# Reading a minibinder's interface with a DUF1854 protein

The target is a bacterial protein containing DUF1854, a domain of unknown function. The binding site spans several strands and their neighboring loops, and the binder is a helical miniprotein of 64 residues.

Target sequence: MSFHLERDNFGRLVLIDAAGVRHVDVSPVQAFPLSEPGRHISILDAGGRELVSLDSLAGLDPRVRATLEAELAERMFVPEIVKIVNTPSEMEPSTWTVETDRGVVTFTVEGEDSIHLRDRGRVSIVDSHGIRYEIRDARKLDAHSRRVLEPYL

Starting binder: PTPETLQRLIRDNGLLQTGVILRVLARKTPEDQLPAFVRELLPGYSDEEVVAIVALAREARRRQ

Predicted complex (target, then binder):
Amino acid sequence: MSFHLERDNFGRLVLIDAAGVRHVDVSPVQAFPLSEPGRHISILDAGGRELVSLDSLAGLDPRVRATLEAELAERMFVPEIVKIVNTPSEMEPSTWTVETDRGVVTFTVEGEDSIHLRDRGRVSIVDSHGIRYEIRDARKLDAHSRRVLEPYL
Amino acid sequence: PTPETLQRLIRDNGLLQTGVILRVLARKTPEDQLPAFVRELLPGYSDEEVVAIVALAREARRRQ
Repeated sequence: MSFHLERDNFGRLVLIDAAGVRHVDVSPVQAFPLSEPGRHISILDAGGRELVSLDSLAGLDPRVRATLEAELAERMFVPEIVKIVNTPSEMEPSTWTVETDRGVVTFTVEGEDSIHLRDRGRVSIVDSHGIRYEIRDARKLDAHSRRVLEPYL
Repeated sequence: PTPETLQRLIRDNGLLQTGVILRVLARKTPEDQLPAFVRELLPGYSDEEVVAIVALAREARRRQ
């Protein structure tokens, strides 16, 4: 199936399908990044629907392949939190329900040592099972999410 | 066991990747080879969890 990839002015990945329709903010996802790297890749739309299914990156136009490899390498293993949905308890451990680029997730935070403010508004959160989540820029979150994070910043 | 294993898949891989995993297994793996492929492609899951993942893949196959 023929398609093209480009980036918009905000760095978002855009897929142009065979009909010429532009799908903004698409996400390439590998099924088995450790056991079969470069194989079984889906390119999903912003709502998580599959636009393209690839058996392999081999045989793709070299620029398309390089774009997909770069995107897969940057974001595959760290979910990005885009919104904090609930109001976690001040008492630890606390339960957090968040919207991520990989869906809505509920996890437990053991304590304030699990939340780290980094440069440029980035925040790292590690859950009770060692799964890492990242907020790209806490300053750009909705007002509720910023309020939840404030005591830790 | 199956709801708990699905939650582990989502925790380990993310919601979107979990869906892709299950669709690939459903689409590309012969039914009698599913347990072996799950063990090979998703190492670190227990035998009980592999059974649950196989059940999830079979359910995804029926929806296609």

All structures and binding outcomes here are computed, not measured.

The binder's second helix lies across target V29, A31, F32 and L44, with the acidic E50 and D55 nearby, while its third helix reaches target S35 and E36. Each mutant is compared with the reference, the best design so far. Swaps always name binder residues.

## The second helix and its neighbors

Binder N13 grazes target R102, and binder K28 forms a salt bridge with target D55. Is N13->L with K28->Q predicted to be beneficial, detrimental or neutral?

Result: Strongly detrimental. The mutant has no reliable modelled pose. Glutamine lacks the charge for a salt bridge, but either swap could be responsible.

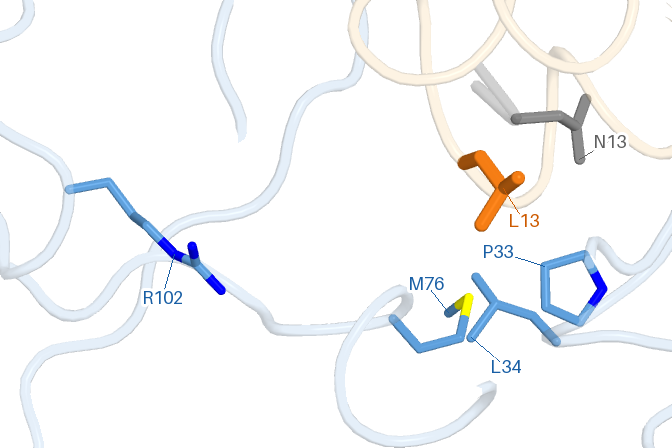
N13->L near target P33, L34, M76 and R102, with the old side chain gray, the new one orange and target residues blue. Each close-up shows one of several predicted models, with close polar atoms joined by dashes; the description keeps to bonds found in a majority of the models.

Binder V24 rests against target A31, F32 and H40. Up, down or flat: where does predicted binding go with V24->F?

Result: Far down. No convincing placement emerges, probably because the ring needs more room than valine's niche offers.

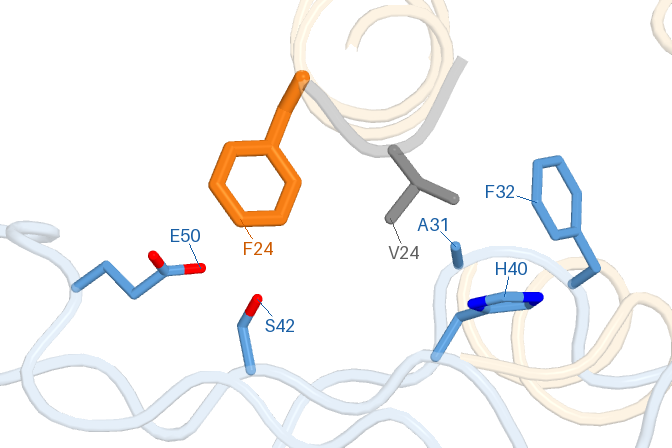
V24->F overlaid on the earlier pose, with target A31, F32, H40, S42 and E50.

Binder I21 contacts target A31 and F32, while binder R27 pairs with target E50 and hydrogen-bonds to S53. How would predicted binding shift with I21->F and R27->E?

Result: It would likely weaken greatly. The pose becomes uncertain. Crowding at 21 and repulsion from target E50 are both plausible, and this mutant cannot separate them.

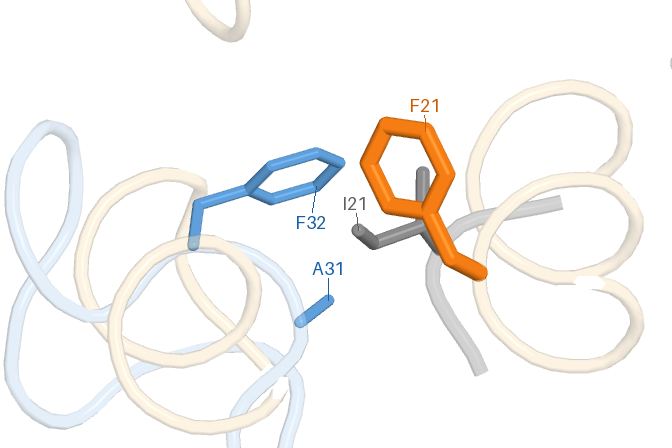
I21->F overlaid on the earlier pose, beside target A31 and F32.

Binder L25 and L42 both lean on target F32. Assume L25->I and L42->M are introduced: is binding predicted to drop?

Result: No, it stays about level, and the reference stands. M42 still meets F32, but I25 loses steady contact, the pose shifts, and binder K28 parts from target D55. Those two lost contacts appear dispensable here.

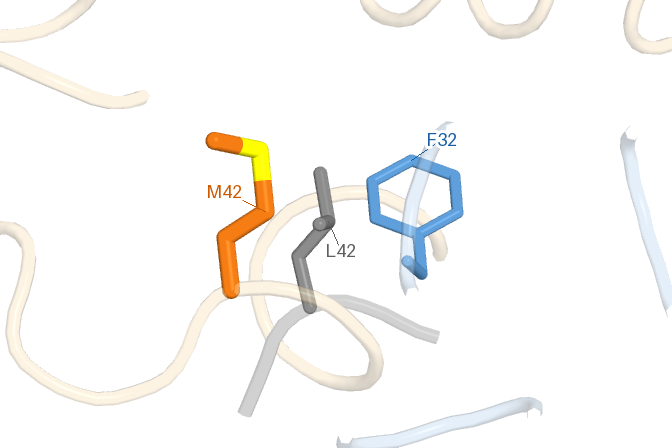
L42->M beside target F32.

Binder N13, in the first helix, only brushes target R102. What is your best estimate: does N13->H strengthen, weaken or preserve binding?

Result: It strengthens binding, by the computed estimate, and this mutant becomes the reference. H13 has no steady target contact, so the contacts do not explain the gain.

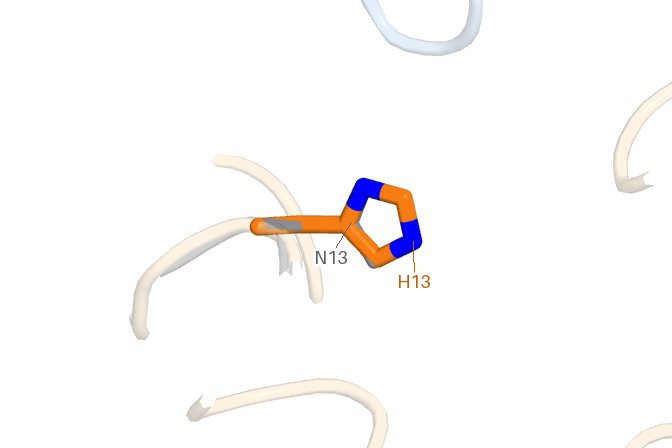
N13->H with the old binder overlaid on the new pose and no target residue close enough to draw.

In this reference, binder V24 touches target F32 and H40. With V24->Q, is the binder predicted to become less sticky?

Result: Yes, less sticky. Q24 touches target A31 and H40 and hydrogen-bonds to S42 and S53. The pose moves: binder Q17 gains a hydrogen bond to the target Q30 backbone but leaves V29, and binder L16 leaves target L44. The longer side chain seems to cost more in packing than its hydrogen bonds repay.

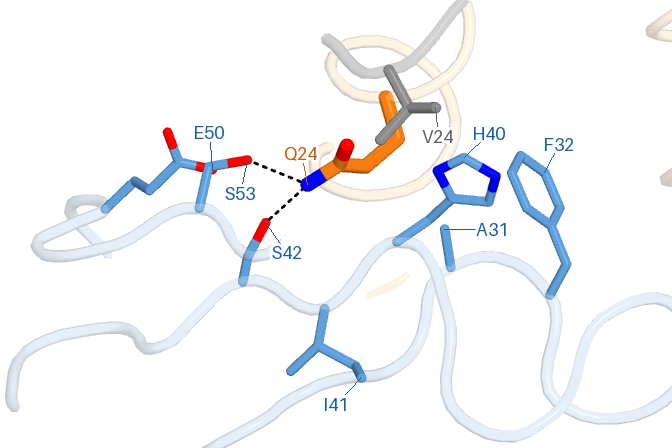
V24->Q among target A31, F32, H40, S42 and S53.

## The rim of the interface

Neither binder L15, early in the second helix, nor F37, in the third, steadily touches the target. Which predicted label fits L15->P with F37->R: beneficial, detrimental or neutral?

Result: Beneficial, and both swaps join the reference. R37 forms a salt bridge with target E36, while P15 stays clear of the target. The charge pair is a likely contributor, though proline might also help shape the start of its helix.

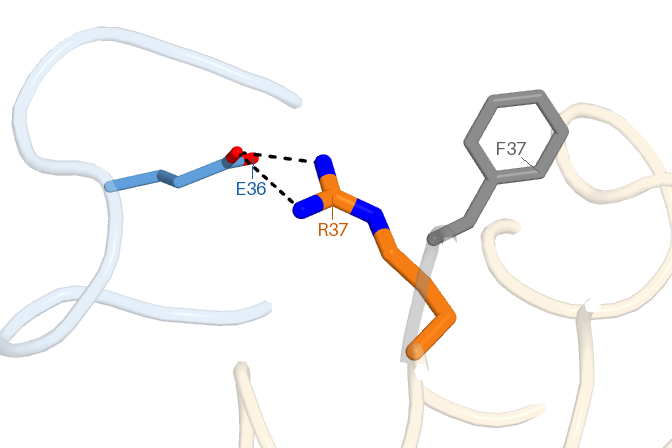
F37->R beside target E36.

Binder L16 sits against target L44. Does L16->D send predicted binding up, down or leave it flat?

Result: About flat, so the swap is not kept. D16 still touches L44, although the pose shifts and binder V20 loses its contact with that residue. Position 16 apparently does not need a hydrophobic side chain.

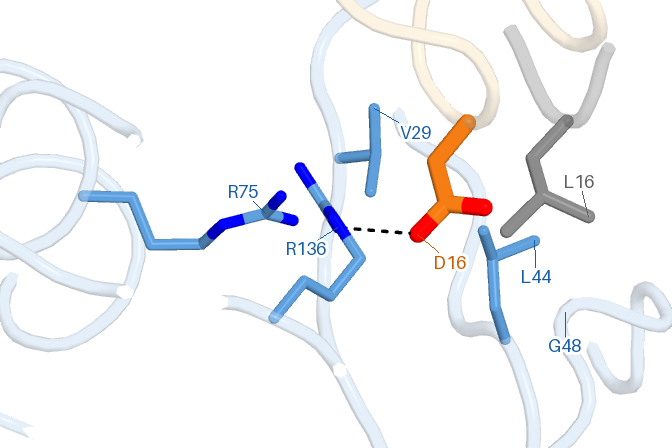
L16->D near target V29, L44, G48, R75 and R136.

Binder D12 has no steady partner on the target. How would modelled binding respond to D12->W?

Result: It would probably hardly shift, and the reference stays. W12 nestles against target V105, I131 and Y133, and binder P43 now touches target H129. A broader interface is not automatically a better one.

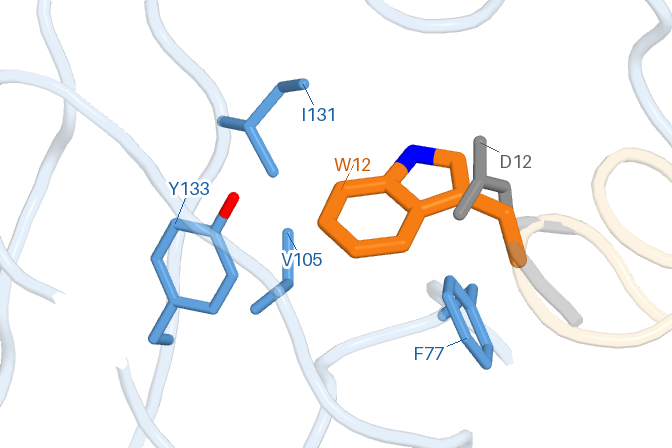
D12->W with the old binder overlaid on the new pose, near target F77, V105, I131 and Y133.

Binder P15 makes no lasting target contact. Suppose we introduce P15->V: is binding predicted to fall?

Result: No, it holds roughly level, and P15 remains. V15 finds no steady partner either. Proline itself therefore seems unnecessary, which points toward R37 as the source of the earlier gain without proving it.

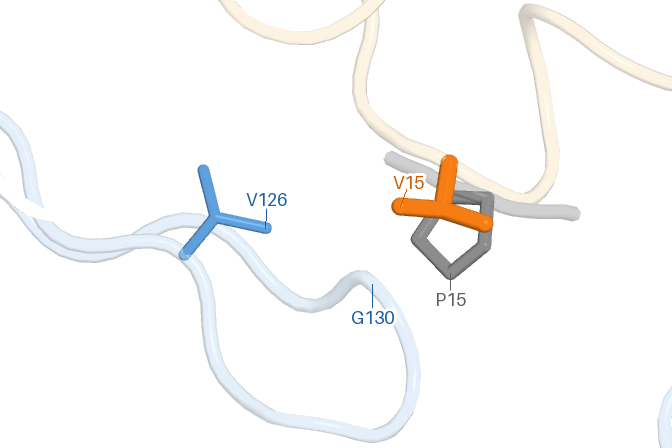
P15->V near target V126 and G130.

## Around target V29 and A31

Binder R11 has no steady target contact, while binder I21 lies against target A31 and F32. Would you estimate that R11->N with I21->F strengthens, weakens or preserves binding?

Result: It weakens binding greatly, by this prediction. N11 grazes target R120 and R122, and F21 keeps F32 but loses A31. In the shifted pose, binder Q17 leaves target V29, L25 leaves F32, and L41 loses its hydrogen bond to S35. New contacts from binder Q17 to the target Q30 backbone and from K28 to H40 do not compensate. Both mutants carrying F21 fare badly, suggesting excess bulk, though neither isolates it.

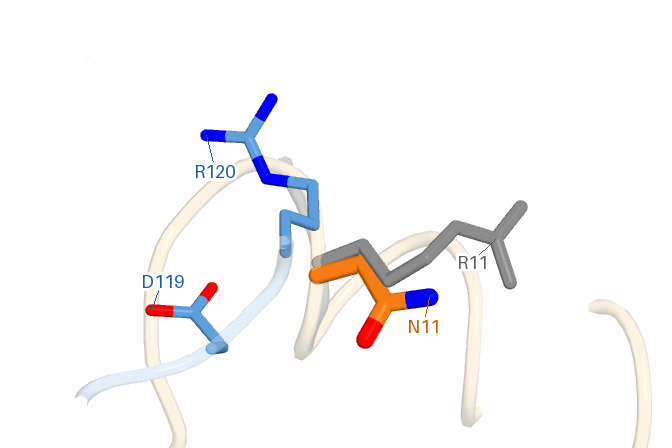
R11->N with the old binder overlaid on the new pose, near target D119 and R120.

Binder Q17 touches target V29 and hydrogen-bonds to the backbone of A31. Does Q17->L make the modelled binder less sticky?

Result: Yes, far less. No dependable pose is found. Leucine has no amide to offer the target backbone, which likely removes an anchor.

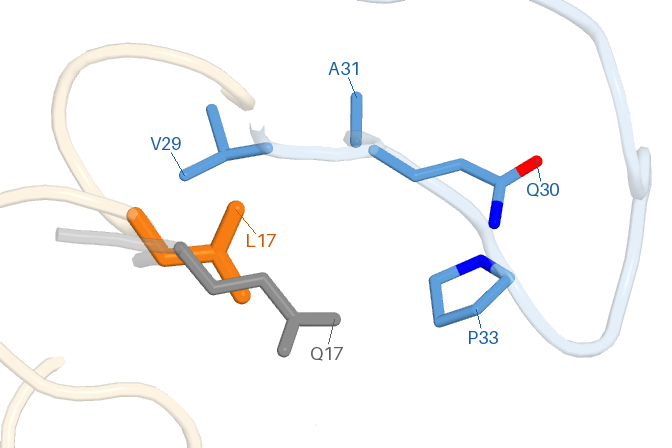
Q17->L beside target V29, Q30, A31 and P33.

Binder L16 contacts target L44, while binder A60, in the fourth helix, has no steady target contact. Beneficial, detrimental or neutral: what is predicted for L16->D with A60->E?

Result: Beneficial, and both swaps enter the reference. D16 retains L44, and E60 gains no steady partner. Since L16->D alone was neutral, A60->E appears to tip the balance, by itself or in combination. The contacts do not show how.

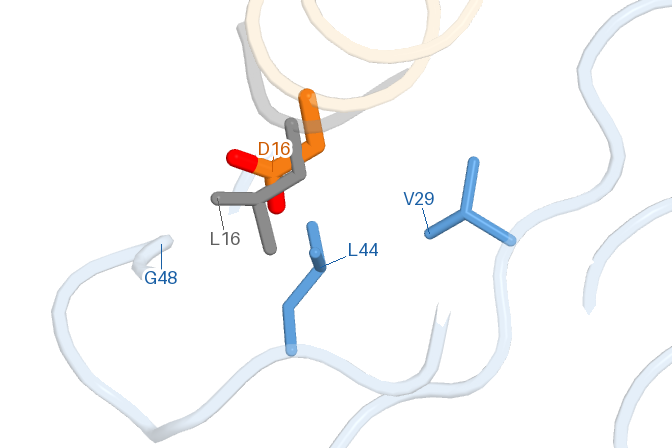
L16->D near target V29, L44 and G48.

Binder V20 fits against target V29, A31 and S42. With V20->E, is predicted binding up, down or flat?

Result: Sharply down. The binder cannot be placed reliably. A longer, charged side chain probably suits this snug, largely nonpolar spot poorly.

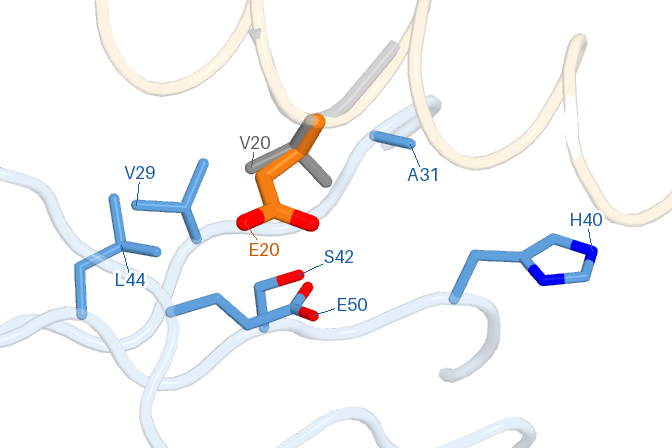
V20->E overlaid on the earlier pose, among target V29, A31, S42, L44 and E50.

## Along the target loop from A31 to E36

Binder V24 contacts target A31, F32 and H40, and binder K28 pairs with target D55. How would predicted binding change with V24->H and K28->N?

Result: It would likely weaken a great deal. H24 keeps F32 and H40 but loses A31, and N28 has no steady contact. Either swap may contribute, though the result fits the poor showing of other larger residues at 24.

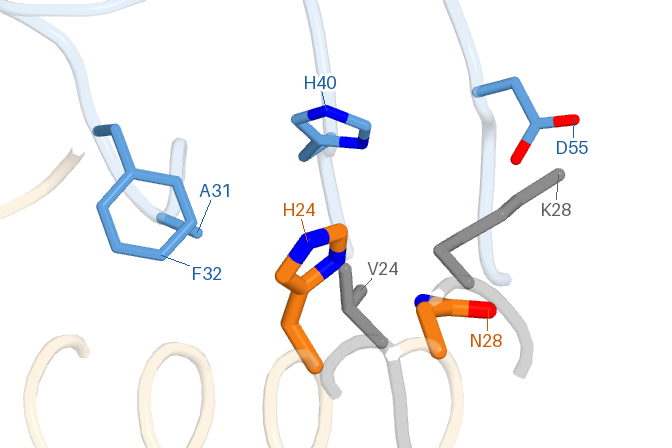
V24->H and K28->N with target A31, F32, H40 and D55.

Binder R11 now skims target H116 and R132, while binder Q17 holds target V29 and the A31 backbone. Given R11->L with Q17->M, is binding predicted to drop?

Result: Yes, steeply. The pose is again uncertain. Methionine, like leucine, cannot replace the amide's hydrogen bond, although R11->L may share the blame.

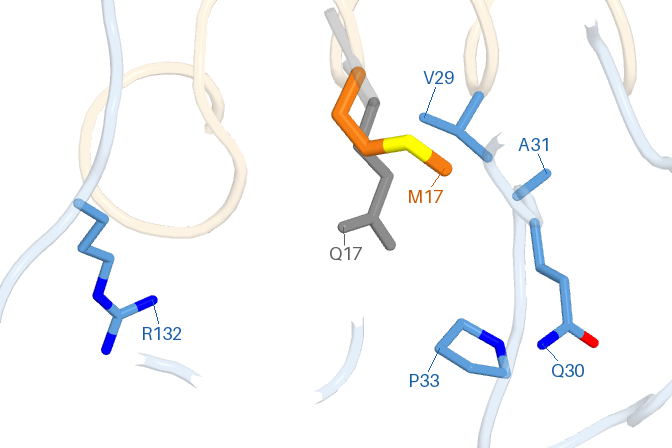
Q17->M near target V29, Q30, A31, P33 and R132.

Binder L41 lies against target F32 and E36, and its backbone hydrogen-bonds to target S35. By your estimate, does L41->F strengthen, weaken or preserve binding?

Result: It greatly weakens predicted binding. F41 keeps those contacts, but binder R37 loses its salt bridge with target E36, and binder E40 comes close to that same negative charge. The ring may disturb the local fit enough to trade attraction for repulsion.

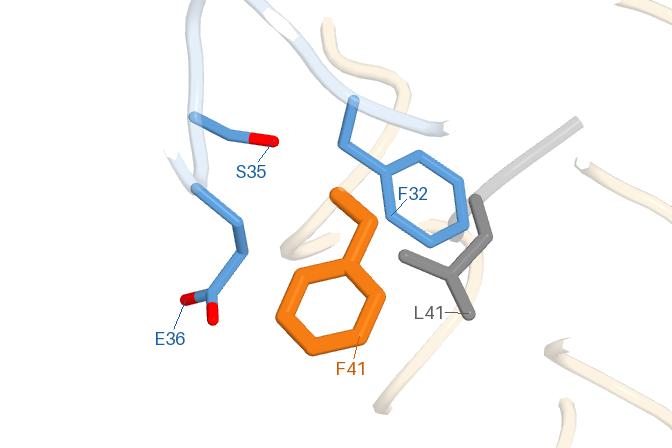
L41->F beside target F32, S35 and E36.

In the reference carrying D16 and E60, binder Q17 still touches target V29 and hydrogen-bonds to the A31 backbone. In this setting, is Q17->L predicted to make the binder less sticky?

Result: Yes, much less. L17 keeps the V29 contact but loses the hydrogen bond, suggesting that packing alone is not enough here.

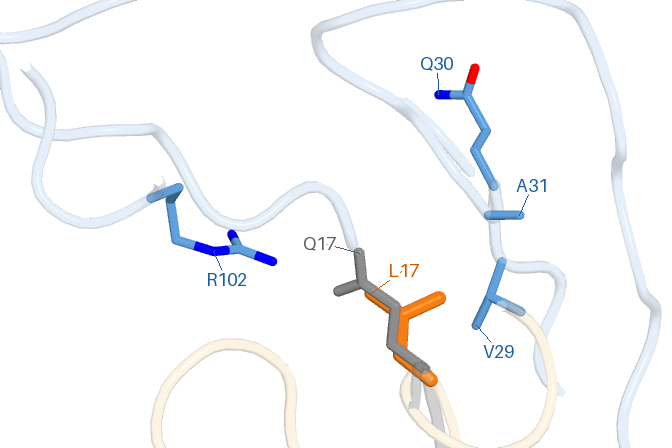
Q17->L with the old binder overlaid on the new pose, near target V29, Q30, A31 and R102.

## What the target wants

The best design carries N13->H, L15->P, L16->D, F37->R and A60->E. It is predicted to bind far better than the start, with a confidently modelled interface.

Final binder: PTPETLQRLIRDHGPDQTGVILRVLARKTPEDQLPARVRELLPGYSDEEVVAIVALAREERRRQ

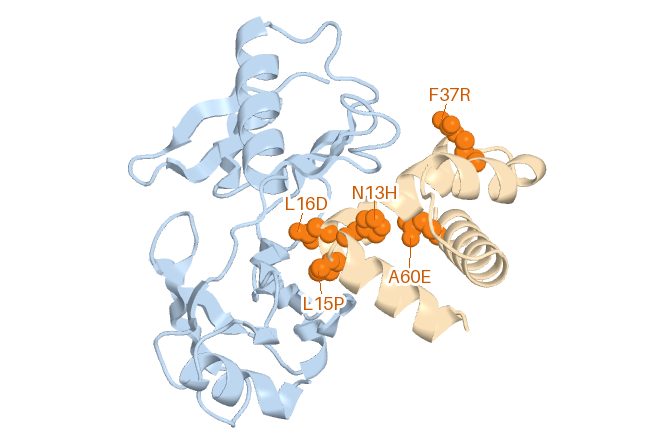
The final complex, with the target pale blue, the binder pale orange and side chains that differ from the start as orange spheres.

The predictions favor compact aliphatic side chains at the center: binder V20, I21 and V24 against the target patch around V29, A31, F32 and H40. Binder L25, L41 and L42 also meet F32, with more apparent freedom at 25 and 42. At 17, they favor glutamine, whose amide reaches the target A31 backbone.

Around this core, the favored design sets positive charges against target acids: binder R23 and R27 with E50, K28 with D55, and R37 with E36. None is tested in isolation, and the K28 bridge can be lost without a clear predicted cost. Binder positions 12, 15 and 16 tolerate quite different side chains, while H13 and E60 accompany predicted gains that contacts leave unexplained.

The predictions argue against larger residues at 24, phenylalanine at 41 and probably at 21, a negative charge at 20, and a hydrophobic replacement at 17. They favor keeping the close central fit over adding contacts that disturb it.